# Substitutions in a minibinder against a Burkholderia DUF2441 protein

The target is a DUF2441 domain-containing protein from Burkholderia.

Target sequence: MAATYFHVCPIPLEEGSVICPGNFGRVINQYRPRDLGTLASRELSFEIVRLQHFPARPSRLTSIFLLPTVAHATVYRHQYAFSSLIYEVEPIDEKEVFNGDMSLITTLFPTEFTPAIPFMMDLARQYWTGLGEIQQTSELLTEAAVRIVRRLDIPDLIVGAPGATGS

Starting binder sequence: MKIRLKSLEKLASVIEDEEEREILSEIIRILKDGGYEEALEYIYDALKESYEKYEDWFAEVLFYLIDALEDGGKIRLLDD

Predicted starting complex, target first:
Amino acid sequence: MAATYFHVCPIPLEEGSVICPGNFGRVINQYRPRDLGTLASRELSFEIVRLQHFPARPSRLTSIFLLPTVAHATVYRHQYAFSSLIYEVEPIDEKEVFNGDMSLITTLFPTEFTPAIPFMMDLARQYWTGLGEIQQTSELLTEAAVRIVRRLDIPDLIVGAPGATGS
Amino acid sequence: MKIRLKSLEKLASVIEDEEEREILSEIIRILKDGGYEEALEYIYDALKESYEKYEDWFAEVLFYLIDALEDGGKIRLLDD
């Protein structure tokens, strides 16, 4: 019935708050020409492949990102979102929760001469196939809104302010 | 969204980047004055006029605030 998941984000929200999906996509959509780089190119490549071959999957640009367990969320915060808060959340809509492999997002180019677009699109084709079961590298995507059940009081491994270390 | 202004003040006080810290502090000041439309306009101006990309983390904070403000001031001033 009511599965719960975990959401890592920087804003201090009270219990009962509802988070609409799509905030990550809004960040990407604000990139200006001088901000374009590997991150923007990857997200565009992934969205193009989704539209072409996996159109029923929730888009990274319109989804909220969730983690399946506290352990996943704690590791994610440590590696990619220092000083963010961890919330237990529950979806309030009946929409797909896609289990994606985040290791394909963080894959580095083999060399500086690797043609970027074909490489990224190949990773995207693998990504949109999805994971069958929850794995250590799982990230969950959904276009559902979620409600905050509670905030977890888990210390950050690096004690400091939001943004104290760059990613 | 239910956000305590005191919590936003704590967030602003620990932001290392001076420009990002000042932006959030100004948003909080405007919100304390009840200027929800003014705060929304200020956030959009900050996003439009920055010469350098904000940290993705900080841009995310701004978009959470935009989402809360666009439907008539969903941010609740929860003191204490």

All structures and outcomes here are computed predictions, and none has been checked by experiment.

## Candidate 1: R to W at position 4, E to R at position 16

In the starting design, our first reference, binder R4 forms a salt bridge with target E14, while binder E16 makes no lasting contact. Predicted affinity decreases. W4 only grazes target P12, and neighbouring binder K2 loses its hydrogen bonds to target E14 and S17. Removing the charge pair probably loosens the whole N-terminal loop.

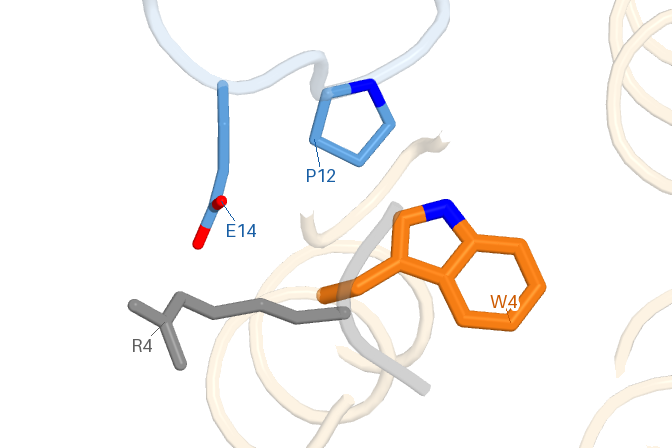
R to W at position 4 near target P12 and E14, with the old side chain gray, the new one orange and target residues blue. Dashes in these pictures mark polar contacts in a single prediction; the text counts only contacts that most of the models share.

## Candidate 2: K to E at position 53, F to Y at position 63

Binder loop residue K53 lies against target Y31 and D35, and F63, on helix 4, against target R26, V27 and Q30. The pair is expected to hurt. Y63 keeps the same partners, but E53 disengages and its loop loses backbone hydrogen bonds to target R32. Repulsion from target D35 is plausible, though the added hydroxyl may also contribute.

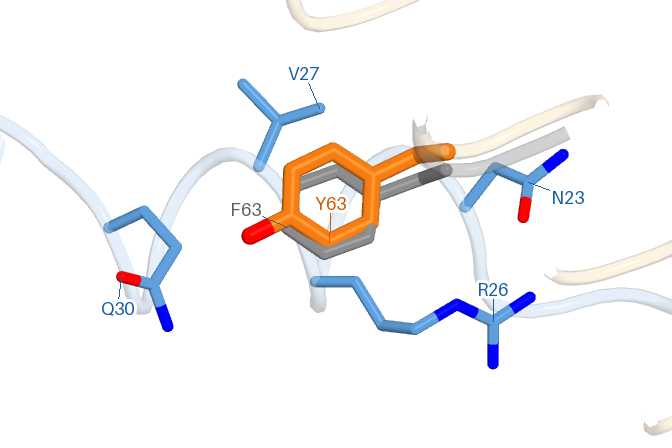
F to Y at position 63, with target N23, R26, V27 and Q30.

## Candidate 3: K to H at position 2, S to Y at position 7

The backbone of binder K2 hydrogen-bonds to target E14 and S17, and S7, on helix 1, touches target P12. This candidate is inferior by the score. Y7 still meets P12 and H2 still meets E14, but position 2 loses its hydrogen bonds, which may explain the decline.

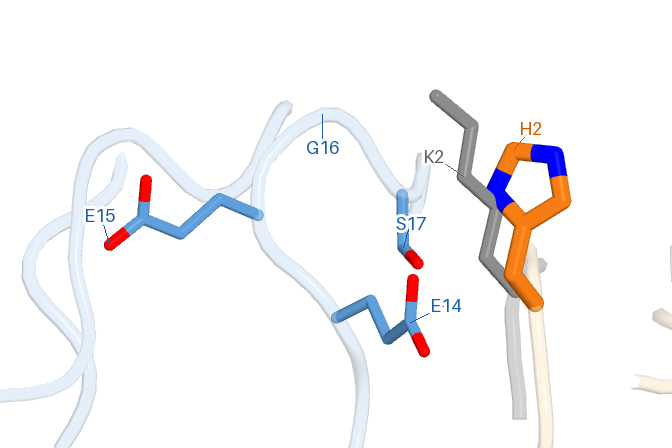
K to H at position 2, beside target E14 through S17.

## Candidate 4: I to T at position 3, L to K at position 11

Binder I3 rests on target I11 and L13, while L11, on helix 1, only brushes target P10 and P12. Predicted affinity increases greatly, and this becomes the reference.

K11 lies along target P10 and hydrogen-bonds to the backbones of target P10 and S83 and to the S83 side chain. Lysine seems well suited here, with a nonpolar stem for the proline and an amine for the oxygens beyond. The pose also shifts: T3 lets go, binder M1 and K2 lose contacts, and binder L8 and V61 now cover target I11. Either substitution could drive the gain.

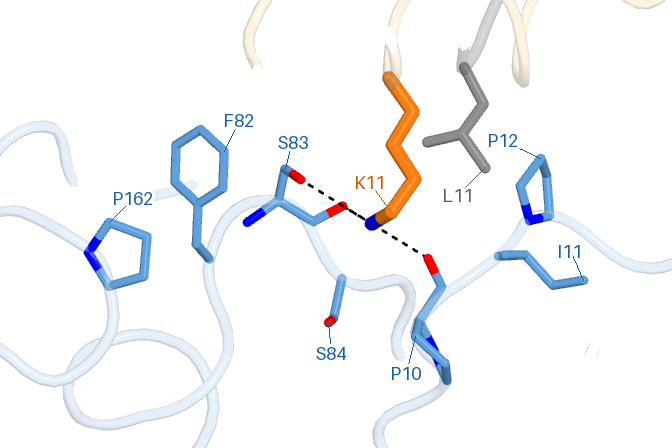
L to K at position 11, with target residues including P10, P12, F82 and S83.

## Candidate 5: T to V at position 3, D to Q at position 67

Binder T3 has no stable partner, and D67, on helix 4, forms a salt bridge with target R26. The combination is expected to hurt. Q67 trades that bridge for a hydrogen bond to the backbone of target C20. V3 skims target I11 through L13 as the pose shifts, restoring N-terminal contacts while binder K74 and I75 lose theirs with target V18 and L13. The binder's two ends may be competing for one surface.

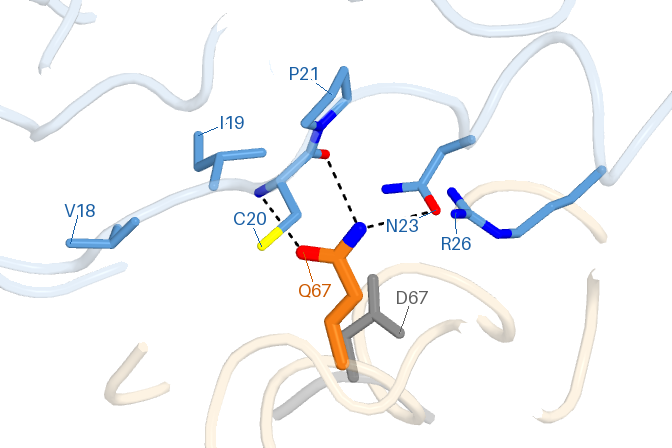
D to Q at position 67, with target V18 through P21, N23 and R26.

## Candidate 6: L to I at position 31, D to Q at position 67

Binder L31, on helix 2, has no regular target contact, and D67 pairs with target R26. Predicted affinity is essentially unchanged, so the reference stays. Q67 hydrogen-bonds to target N23 and the C20 backbone, perhaps offsetting the lost salt bridge. This points toward V3 as the liability in candidate 5.

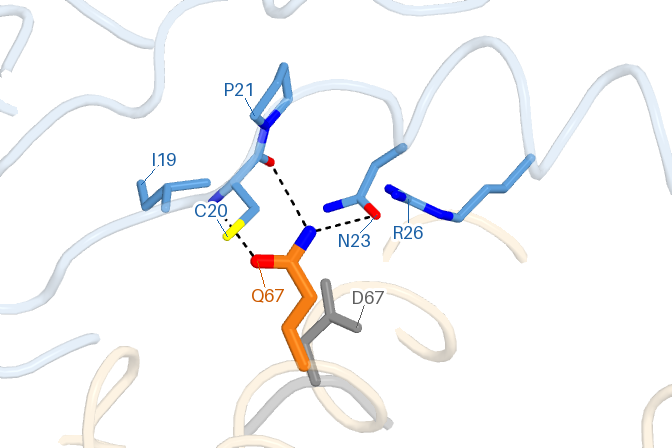
D to Q at position 67, with target I19, C20, P21, N23 and R26.

## Candidate 7: T to V at position 3, E to M at position 60

Binder T3 is free of steady contacts, and E60, on helix 4, touches target P10. Predicted affinity decreases sharply. M60 reaches target P10, N23, F24 and V27, but the pose shifts again, with V3 making only glancing contact. The N-terminus re-engages, while binder D67 loses its salt bridge and K74 its backbone bond. That rearrangement may outweigh any local gain from methionine.

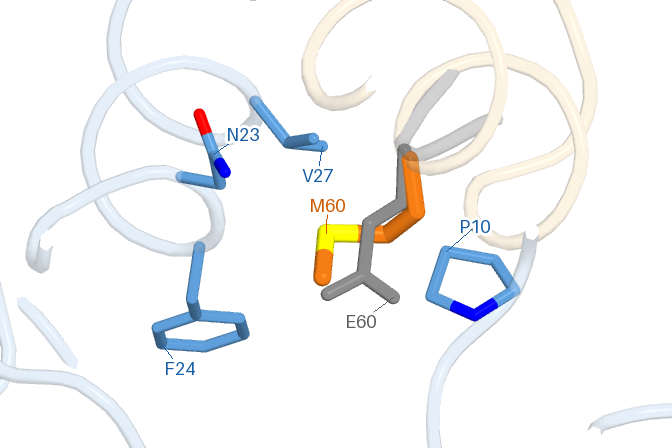
E to M at position 60, with target P10, N23, F24 and V27.

## Candidate 8: F to L at position 63, Y to H at position 64

Binder F63 covers target R26, V27 and Q30. Its neighbour Y64 hydrogen-bonds to target H7 and nestles among target C9, P10, I11, I19 and N23. The result is far inferior by the score. No reliable pose emerges, so new contacts cannot be described. The smaller side chains presumably underfill the centre of the interface, though their effects cannot be separated.

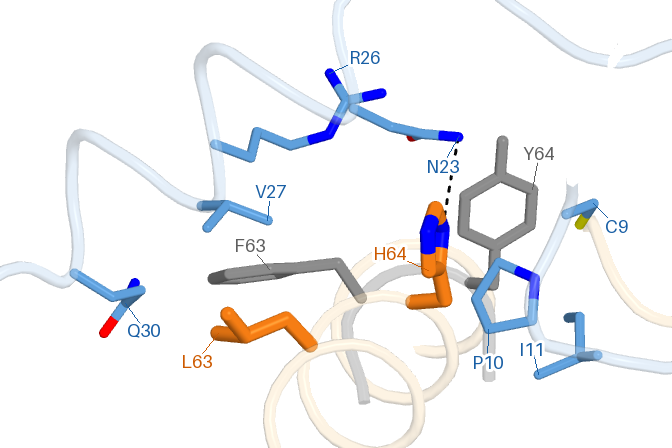
F to L at position 63 and Y to H at position 64, with target C9 through I11, N23, R26, V27 and Q30.

## Candidate 9: F to M at position 63, L to V at position 77

Binder F63 sits on the target helix, and L77, in the C-terminal loop, lightly touches target I11 through E14. These substitutions are expected to hurt badly. M63 retains target R26, V27 and Q30, but V77 makes no steady contact, and binder L8, S50 and K53 lose interactions. A flexible chain may support the interface less well than a flat ring, although V77 could share the blame.

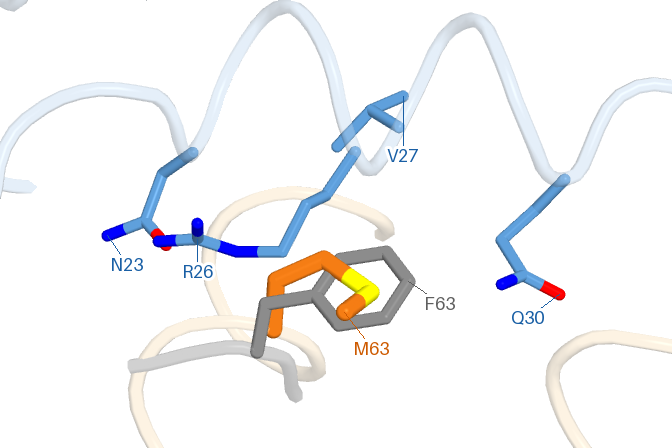
F to M at position 63, with target N23, R26, V27 and Q30.

## Candidate 10: D to Q at position 56, L to I at position 78

Binder D56, on helix 4, touches target V27 and hydrogen-bonds to target Y31. Binder loop residue L78 lies along target P12 through E14, with a backbone bond to P12. There is a large decrease in predicted affinity. I78 preserves those contacts, whereas Q56 meets target F24 and V27 but leaves Y31, and binder K53 loses target Y31 and D35. The short aspartate may hold this corner together.

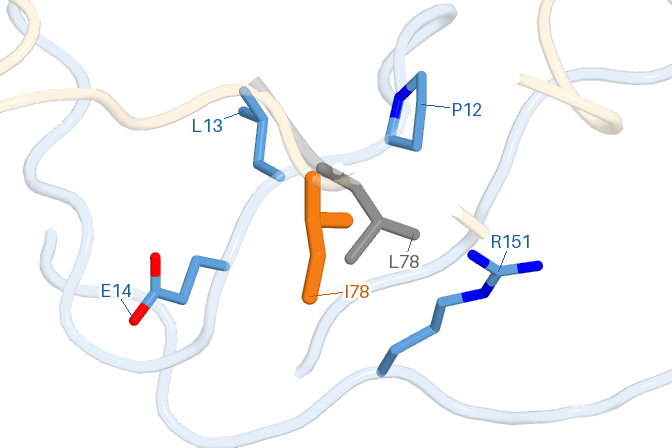
L to I at position 78, with target P12, L13, E14 and R151.

## Candidate 11: Y to S at position 51, L to I at position 65

Binder loop residue Y51 bonds through its backbone to target R32, and L65, on helix 4, contacts target I11. The candidate is about level by the score and is not kept. The S51 backbone bonds to target R34 instead, and I65 scarcely reaches I11. Neither original side chain appears essential in this setting.

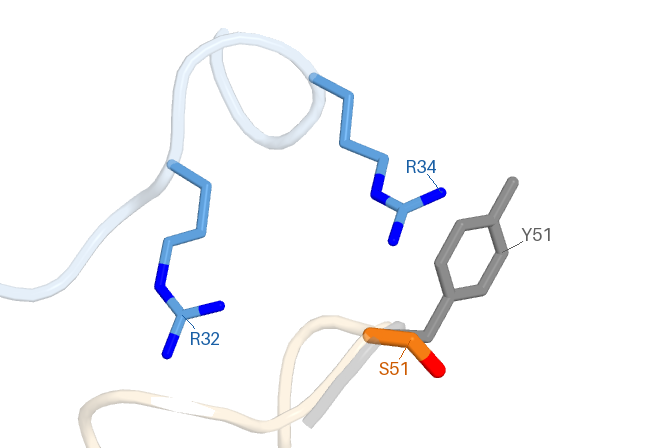
Y to S at position 51, with target R32 and R34.

## Candidate 12: E to M at position 60, K to M at position 74

Binder E60 touches target P10, while loop residue K74 leans on target V18 and shares a backbone hydrogen bond with it. Predicted affinity increases, and both substitutions enter the reference.

M74 keeps the same contacts. M60 spreads across target P10, N23, F24 and V27, now without a pose shift, and binder D67 gains a hydrogen bond to N23. Methionine likely suits this largely nonpolar patch better than a carboxylate, which is costly to bury, though M74 may also help. The contrast with candidate 7 again casts suspicion on V3.

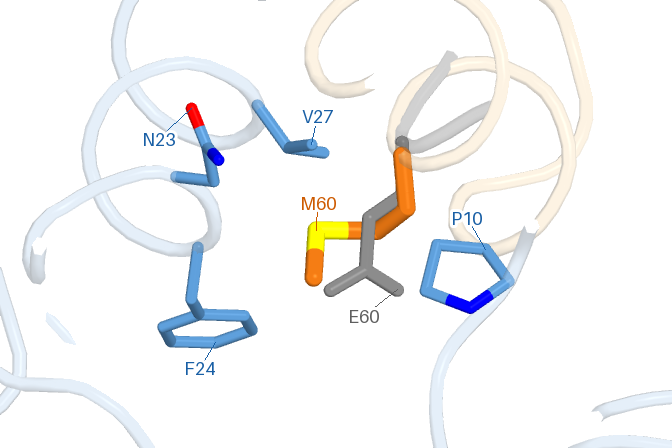
E to M at position 60, among target P10, N23, F24 and V27.

## Candidate 13: T to V at position 3, L to Y at position 78

Binder T3 remains unengaged, and L78 contacts target P12 and L13, with a backbone bond to P12. This pair is expected to hurt greatly. Y78 loses those interactions and meets target E14 instead. V3 again makes only faint contact, while the pose shifts and binder M1 and K2 return to the target, consistent with competition between the ends.

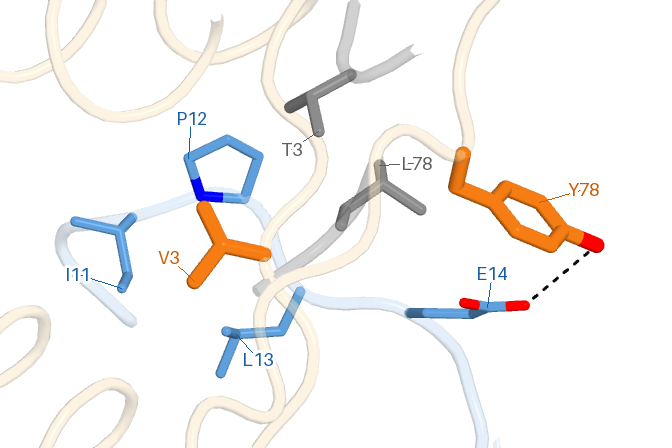
L to Y at position 78 and T to V at position 3 near target I11 through E14, with the old binder laid onto the new pose.

## Candidate 14: R to N at position 4, L to Y at position 78

Binder R4 has no lasting partner in this reference, while L78 rests on target P12 and L13. Predicted affinity decreases steeply. N4 is likewise unengaged. Y78 keeps the backbone bond but lies against target L13 and E14, and binder Y51 loses target R34. Tyrosine may be too bulky to settle against P12, since it loses that packing in both candidates carrying it.

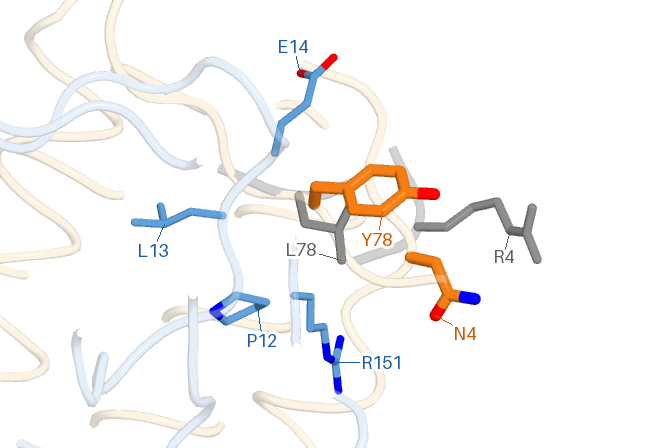
L to Y at position 78 and R to N at position 4, with target P12 through E14 and R151.

## Candidate 15: E to Q at position 52, D to Q at position 67

Binder loop residue E52 just reaches target R32, and D67 bonds to target N23 and R26. By the score, the candidate is inferior. Q52 has no stable contact, Q67 turns to target C20, and binder Y51 loses target R32 and R34. Removing negative charges near these arginines probably weakens the attraction.

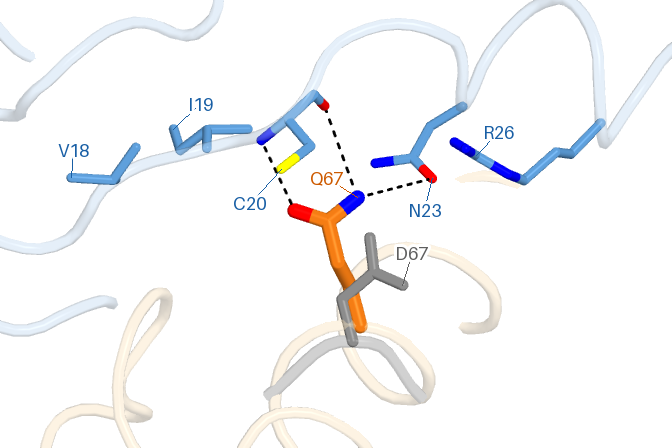
D to Q at position 67, with target V18 through C20, N23 and R26.

## Candidate 16: D to Q at position 67, D to V at position 80

Binder D67 engages target N23 and R26, while terminal D80 makes no steady contact. Predicted affinity decreases by a wide margin. Q67 again moves to target C20, V80 stays unengaged, and binder K11, V14 and Y51 lose interactions with target P10, F82 and R34, respectively. The contacts do not clearly explain why the drop is so large.

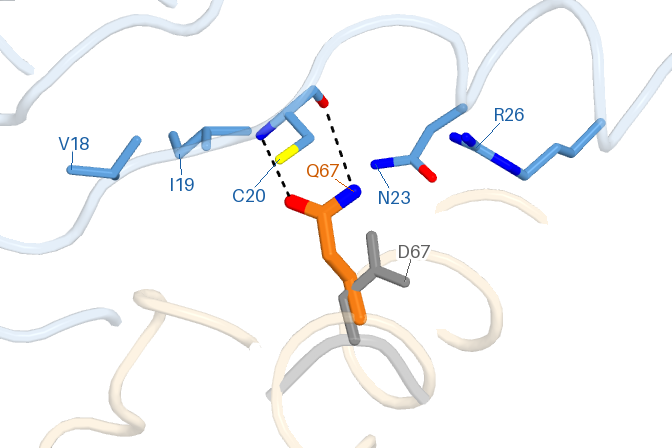
D to Q at position 67, beside target V18, I19, C20, N23 and R26.

## The final design and what the target wants

Candidate 12 is the best overall, with predicted affinity far above the start. It carries I to T at position 3, L to K at position 11, E to M at position 60 and K to M at position 74.

Final binder sequence: MKTRLKSLEKKASVIEDEEEREILSEIIRILKDGGYEEALEYIYDALKESYEKYEDWFAMVLFYLIDALEDGGMIRLLDD

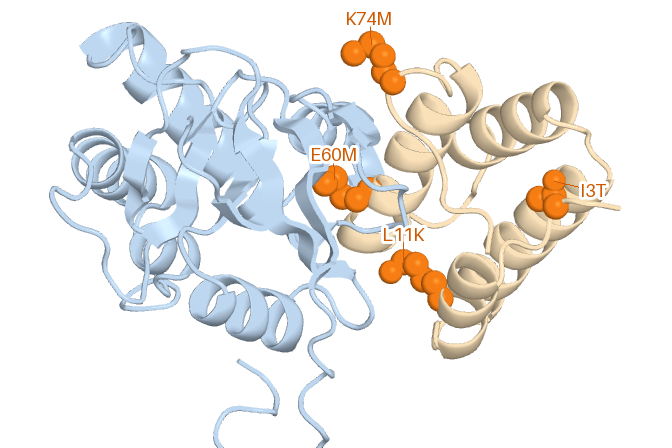
The final complex, with the target pale blue, the binder pale orange and side chains that differ from the start as orange spheres.

The predictions favor an interface centred on binder helix 4: nonpolar M60 against target P10, F24 and V27, aromatic F63 on the target helix, and Y64 reaching target H7. Short acidic side chains flank these, with binder D56 bonding to target Y31 and D67 to target N23 and R26. On helix 1, they favor a long hydrogen-bond donor, K11, for target P10 and S83.

The binder's C-terminal loop supplies backbone hydrogen bonds from M74, R76 and L78 to target V18, E14 and P12, respectively. Leucine appears to suit position 78, and polar T3 seems to keep the N-terminus out of the way. Positions 31, 51 and 65 look tolerant of the changes tried.

The predictions disfavor valine at binder position 3, tyrosine at 78, smaller residues at 63 and 64, an acid at 53 and glutamine at 56, while glutamine at 67 is neutral at best. Because every candidate pairs substitutions, these preferences remain inferences, strongest where a pattern recurs with different partners.